Designing a nanobody against a DUF2283 domain-containing protein

The target is a DUF2283 domain-containing protein from Pseudonocardiaceae: MRIELDPKADAAYISLTGDELEPGRQTLDIPTPPDVAGSVVMDWKDGKLVGLEVLGASELLPPDFLARATNPGER

The starting nanobody, numbered sequentially along its chain: QVQLVESGGGLVQAGGSLRLSCAVSGRTVSSLAMGWFRQAPGKEREFVAGIIADSDSTYVADSAKGRFTISRDNAKNSVYLQMDSLKPEDTALYYCAAGDFSMRAYLTRPEYYDYWGQGTQVTVSS

This is the structural model for those sequences.
Amino acid sequence: MRIELDPKADAAYISLTGDELEPGRQTLDIPTPPDVAGSVVMDWKDGKLVGLEVLGASELLPPDFLARATNPGER
Amino acid sequence: QVQLVESGGGLVQAGGSLRLSCAVSGRTVSSLAMGWFRQAPGKEREFVAGIIADSDSTYVADSAKGRFTISRDNAKNSVYLQMDSLKPEDTALYYCAAGDFSMRAYLTRPEYYDYWGQGTQVTVSS
């Protein structure tokens, strides 16, 4: 599991397949609680959940979890 | 080298419809994040609608939801913005943009788009 954070966009990507975003994904938004100013997005490929993208990552994700993140493009 | 050419703008009465086209060359349109932005006189450029690379998921700004639809035609290597129920406040220069990214978070942010068209004018009269 790989966690990337782009602090400029305040967006995190959680990869379930380990490495890079793959082409051919189906991207679907997930509803969030009403008090949350952000979004969570599922990426699916070939019937498998391959990643989660979190918009507003600093507000939506626990700080201890975010501390594990790397910059985009650091593999 | 990616190039974008917009067409389909014009003058239309309020309540009318227009379809904007963006022809893409140099890359397969499905491999790019594609966005429509607009800029009205005296205002900053704003996101209208977009499609993420390698995805059929579309996103439309709140000001255009239910009225505008973005679509991709892989056979013609083009994207379209169908604009229905047009209002005078939709008057703007409309730009097609493309970027090499797959993240939903970047879609509304012009700084992530590397390729821009010249724009096509849409004018909606009362």

All structures and binding changes here are computer predictions, not laboratory measurements.

Problem: The binder's Tyr59, in CDR2, hydrogen-bonds to target Asp29, and the backbone of Ser102, in CDR3, to target Arg25. How does Y59I/S102W compare with the start?

Solution: Predicted binding is weaker, with no reliable pose. Isoleucine cannot make tyrosine's hydrogen bond and tryptophan may be too bulky, but the two effects cannot be separated.

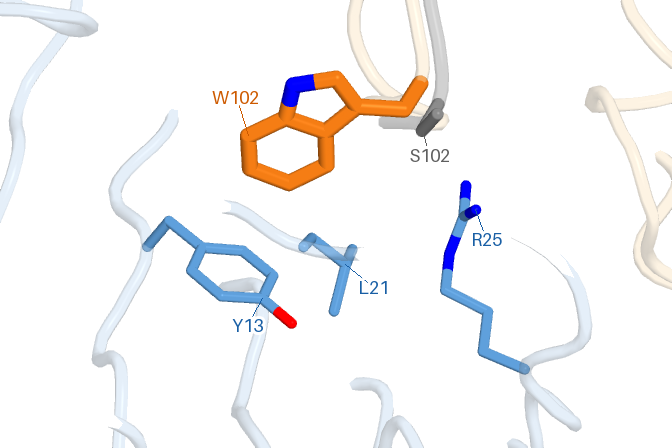
S102W near target Tyr13, Leu21 and Arg25, with the old side chain gray, the new one orange and the target blue. Each close-up shows one of several predicted models, with close polar atoms joined by dashes; a bond that most other predictions lack is treated as absent in the text.

Problem: In CDR3, Ala105 rests on target Leu55 and bonds through its backbone to Glu53. Tyr106 hydrogen-bonds to target Asp6 and touches Ala9. What does A105K/Y106I do?

Solution: It badly underperforms in silico and finds no convincing pose. Lysine may crowd alanine's spot, and isoleucine offers Asp6 no polar partner.

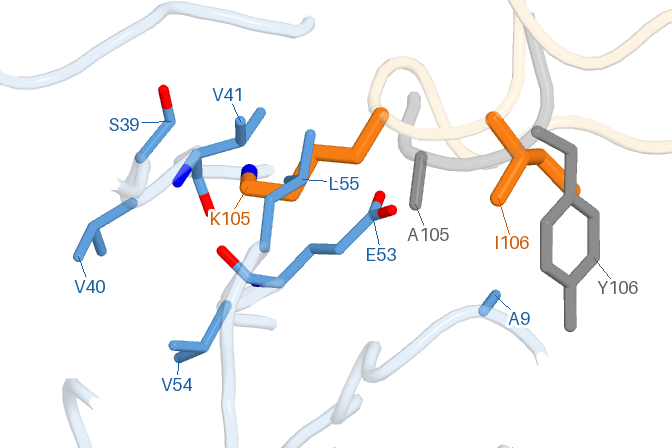
A105K/Y106I laid onto the earlier pose, near target Ala9, Val41, Glu53 and Leu55.

Problem: The binder's Ser57, in CDR2, touches target Thr27 and hydrogen-bonds to its backbone, while Tyr112, in CDR3, hydrogen-bonds to target Asp6. How does S57M/Y112H fare?

Solution: Predicted binding is much weaker, and the pose is uncertain. Methionine lacks serine's hydroxyl, and histidine may fall short of Asp6.

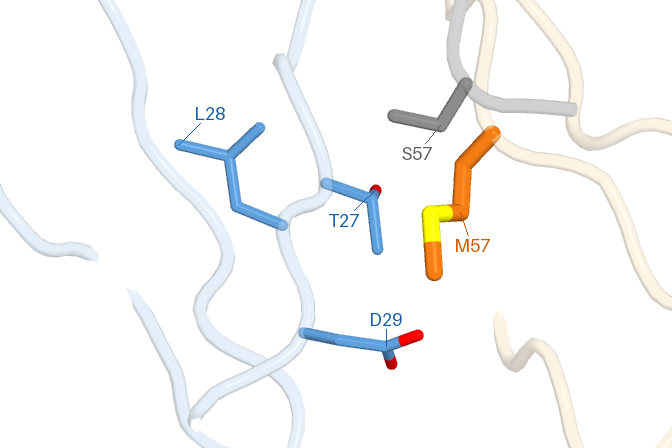
S57M near target Thr27, Leu28 and Asp29.

Problem: The binder's Met103, in CDR3, lies against target Tyr13 and Glu53, and Ala105 against Leu55. What follows from M103L/A105S?

Solution: These modest swaps are computed to be unfavorable. Without a trustworthy pose, contacts cannot explain why.

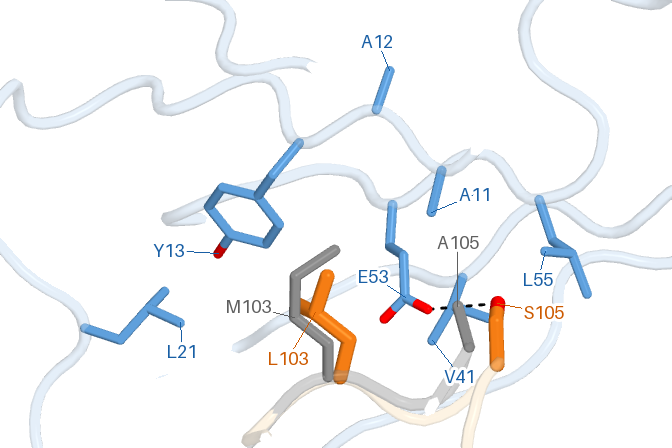
M103L/A105S near target Tyr13, Glu53 and Leu55.

Problem: S102N/Y106S replaces the serine bonded to target Arg25 and the tyrosine bonded to target Asp6. What happens?

Solution: The variant underperforms by a wide margin in silico, with no dependable pose. Serine keeps a hydroxyl at 106 but is probably too short to reach Asp6. The starting design remains the best so far.

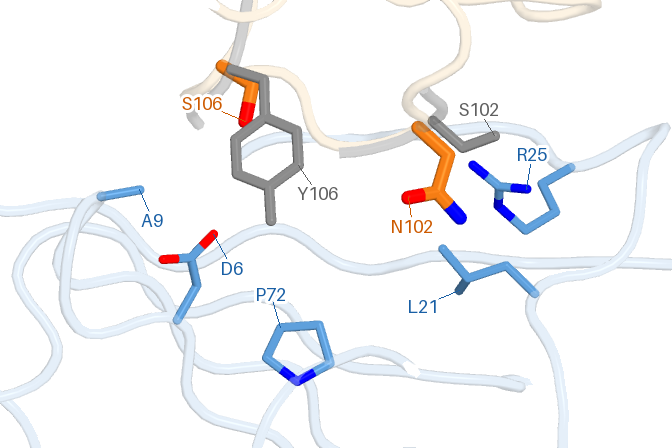
S102N/Y106S laid onto the earlier pose, near target Asp6, Ala9 and Arg25.

Problem: How does S102L/Y106R fare at those same positions, facing target Arg25 and Asp6?

Solution: Predicted binding is stronger, and both swaps carry forward. Leu102 keeps the Arg25 bond, nestles against the target's Leu21, Glu22 and Pro23 loop, and pairs backbones with Arg75. Arg106 forms a salt bridge with Asp6 and hydrogen-bonds to the backbone of Gly73, Glu74 and Arg75. Together they appear to secure the target's C-terminal tail.

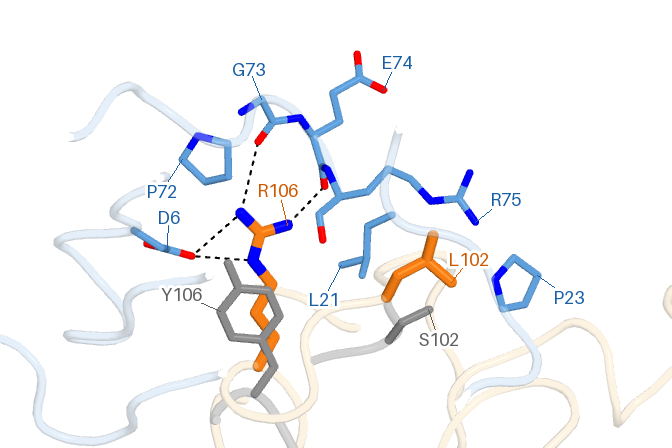
S102L/Y106R with target Asp6, Leu21, Pro23 and Arg75.

Problem: The binder's Ser57 bonds to target Thr27, whereas Asp100, in CDR3, has no stable contact. What does S57V/D100E do?

Solution: It is computed to be highly unfavorable. Neither new residue holds on to the target. Losing the Thr27 contact is a plausible cause, though Glu100 could disturb its own loop.

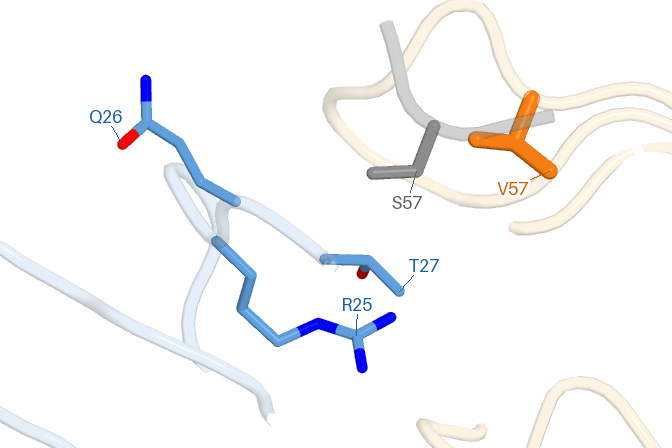
S57V near target Arg25, Gln26 and Thr27.

Problem: The binder's Met103 now touches target Asp6, Ala11, Glu53 and Pro72 and pairs backbones with Arg75, while Asp100 stays unengaged. How does D100Q/M103H compare?

Solution: Predicted binding is about the same, so neither swap is kept. Gln100 makes no lasting contact, His103 lies against target Tyr13, Leu21 and Glu53, and Ser57 stops packing against Thr27. Gains and losses may cancel.

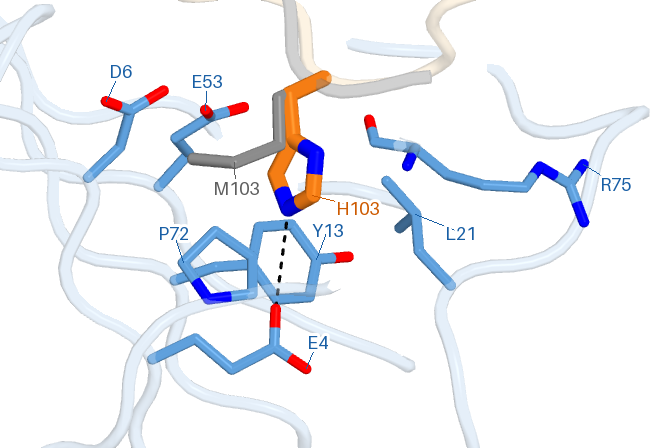
M103H with target Tyr13, Leu21 and Glu53.

Problem: The binder's Leu102 sits against the target's Leu21 to Pro23 loop, and Tyr112 bonds to target Asp6. What comes of L102V/Y112H?

Solution: Predicted binding is far weaker, with no settled pose. Valine may be too short for the loop. Y112H has now appeared in two much weaker variants, which casts suspicion on it without isolating it.

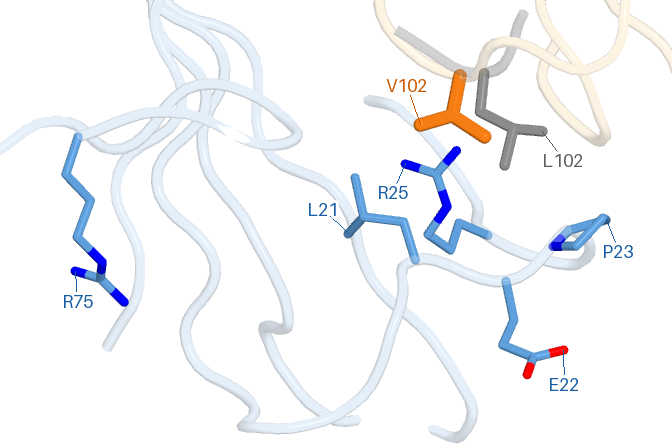
L102V near target Leu21, Glu22 and Pro23.

Problem: The binder's Leu102 and Met103 both pair backbones with target Arg75, beside their contacts around Pro23 and Ala11 respectively. How does L102W/M103Q perform?

Solution: It underperforms severely in silico. Trp102 lies on target Tyr13 and Leu21 without leucine's backbone bonds, and Gln103 only grazes Glu53. Poor fit at 102 and lost packing at 103 may both contribute.

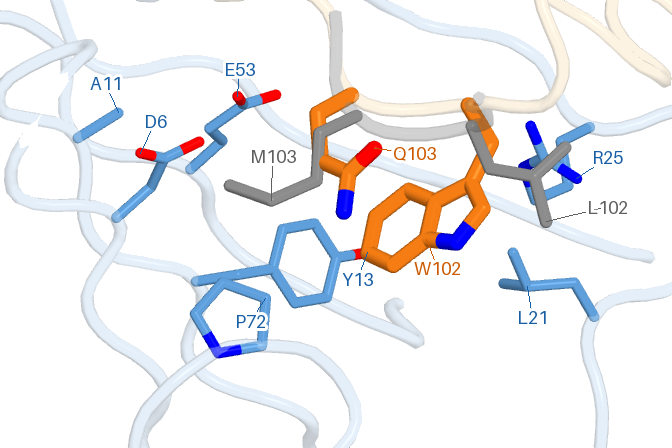
L102W/M103Q near target Tyr13, Leu21 and Glu53.

Problem: In CDR3, the backbone of Arg104 bonds to target Glu53, while Arg109 touches target Ala9 and bonds to the Lys8 backbone. What does R104Y/R109S do?

Solution: The pair is computed to be very unfavorable. Tyr104 keeps the bond and adds packing on target Thr27, Val41 and Leu55, but Ser109 disengages and Met103 leaves Glu53. Removing positive charge near an acidic surface may outweigh the added packing.

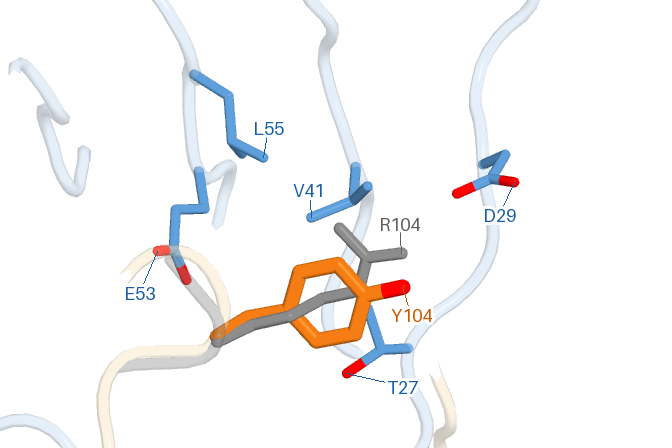
R104Y with target Thr27, Val41, Glu53 and Leu55.

Problem: M103W/R109L replaces the methionine on target Asp6, Ala11, Glu53 and Pro72, and the arginine at target Lys8 and Ala9. What is the result?

Solution: It outperforms the best design so far in silico and takes its place. Trp103 spreads across target Glu4, Asp6, Ala11, Ala12, Tyr13 and Pro72, and Leu109 leans on Lys8 and Ala9. The binder's Tyr59 gains Leu55, while Ser57 loses its Thr27 hydrogen bond. Broader packing likely outweighs the lost bonds.

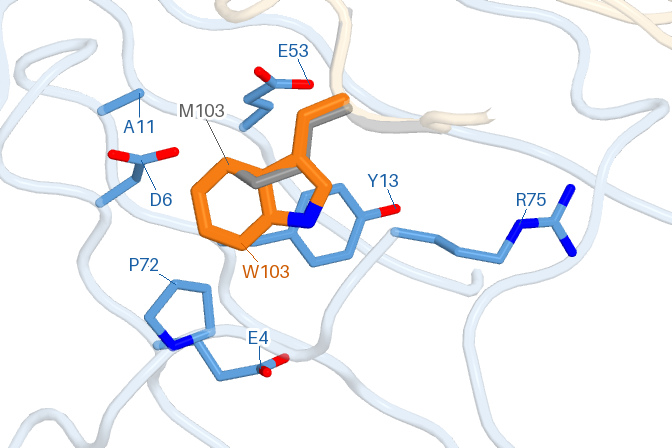
M103W with target Glu4, Ala11, Tyr13 and Pro72.

Problem: The binder's Ser57 now merely touches target Thr27, and Arg104 has a salt bridge with Asp29 alongside its Glu53 bond. How does S57N/R104K fare?

Solution: Predicted binding is stronger, and both swaps stay. Asn57 restores the Thr27 backbone bond and adds a hydrogen bond to Asp29. Lys104 keeps arginine's interactions and also touches target Leu55, while the binder's Ile52 meets Thr27. The pair seems to satisfy this strand's polar groups more fully.

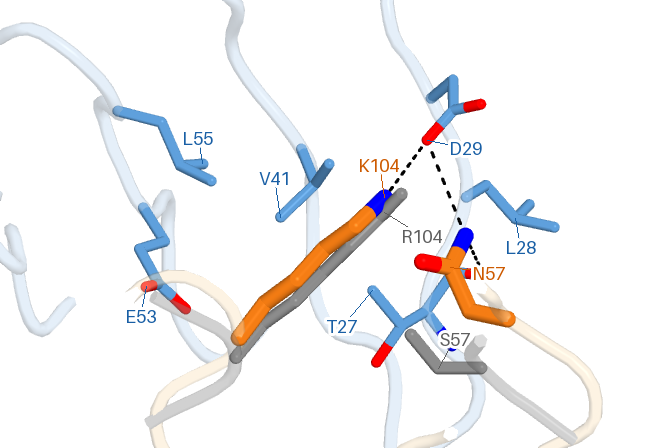
S57N/R104K with target Thr27, Asp29, Glu53 and Leu55.

Problem: The binder's Asn57 bonds to target Thr27 and Asp29, and Leu102 covers Leu21 to Pro23 and Arg75. What does N57S/L102F change?

Solution: The variant is level in silico and is not adopted. Ser57 holds Thr27 but not Asp29, and Phe102 lies on target Tyr13, Leu21 and Arg75 without leucine's backbone bonds. New bonds from the binder's Ser31 to Arg75 and Ala53 to Arg25 may compensate.

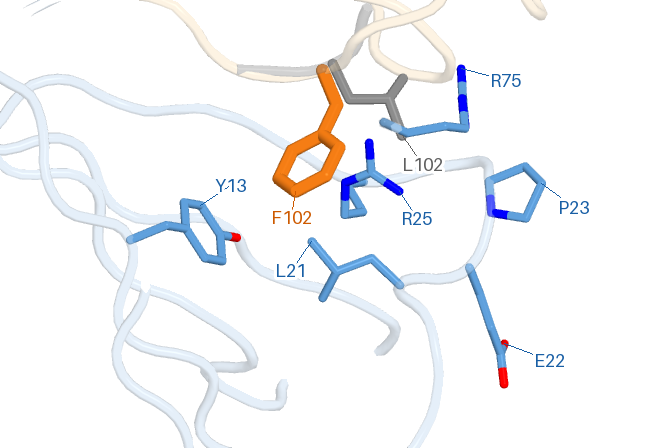
L102F with target Tyr13, Leu21 and Arg75.

Problem: The binder's Ala105 still sits at target Glu53 and Leu55, and Tyr112 at Asp6. How does A105L/Y112W compare?

Solution: Predicted binding is much weaker, and no credible pose emerges. Every tested replacement of Ala105 is larger and belongs to a weaker variant, suggesting tight space, but losing tyrosine's hydroxyl could also be responsible.

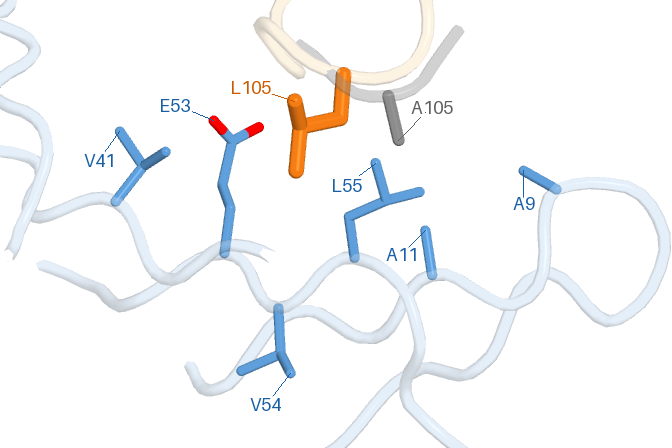
A105L near target Val41, Glu53 and Leu55.

Problem: The binder's Asn57 links target Thr27 and Asp29, and Trp103 spans the patch around Ala11 and Tyr13. What about N57Y/W103M?

Solution: It is computed to be unfavorable. Tyr57 touches target Thr27 and Val41 and bonds to Asp29, but loses the Thr27 backbone bond. Met103 gives up Glu4, Ala12, Tyr13 and Pro72 for Glu53 and Arg75, and Leu102 slips off Glu22 and Pro23. Reduced coverage by CDR3 is one likely cause.

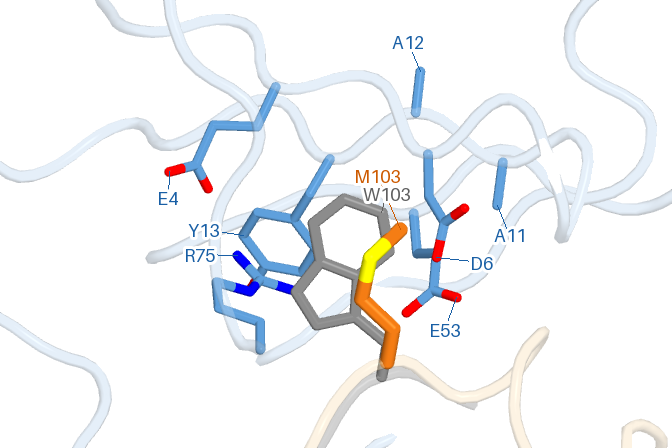
W103M near target Asp6, Ala11, Tyr13 and Glu53.

Problem: In CDR2, Ser55 only brushes target Arg25 and Thr27, and Tyr59 rests on target Leu55. How does S55Y/Y59L fare?

Solution: It outperforms the best design so far in silico, and both swaps are kept. Tyr55 lies along target Gln26, Thr27 and Leu28, and the binder's Asp54 gains Pro23, while Leu59 has no persistent contact. The ring's added packing is the likelier benefit, though untested alone.

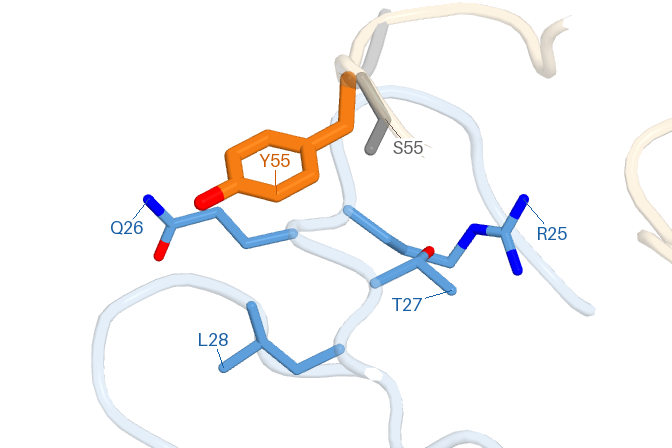
S55Y with target Gln26, Thr27 and Leu28.

This variant is the best overall, with a confidently modelled interface and far stronger predicted binding than the start: QVQLVESGGGLVQAGGSLRLSCAVSGRTVSSLAMGWFRQAPGKEREFVAGIIADYDNTLVADSAKGRFTISRDNAKNSVYLQMDSLKPEDTALYYCAAGDFLWKARLTLPEYYDYWGQGTQVTVSS

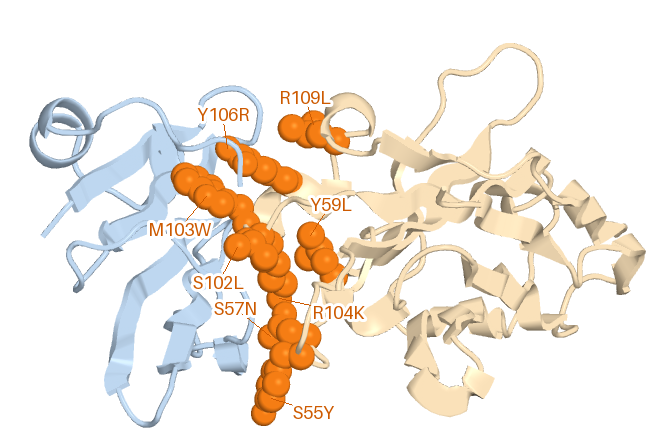
The final complex, target pale blue and binder pale orange, with side chains that differ from the start as orange spheres.

What does this target want from a binder? Since swaps come in pairs, individual roles are inferred. In CDR3, the predictions favor leucine at 102 against the target's Leu21 loop, a broad tryptophan at 103 over Ala11 and Tyr13, and a small alanine at 105 beside Leu55. They favor positive side chains facing the target's aspartates, Lys104 at Asp29 and Arg106 at Asp6, with Tyr112 also bonding to Asp6 and Leu109 covering Lys8 and Ala9. In CDR2, they favor tyrosine at 55 along the target's Gln26 to Leu28 strand, and a compact hydrogen-bonding residue such as asparagine at 57.

They disfavor variants that enlarge Ala105, replace Tyr112, put tryptophan or valine at 102, make 57 nonpolar, or leave 104 uncharged or 106 unable to bond to Asp6.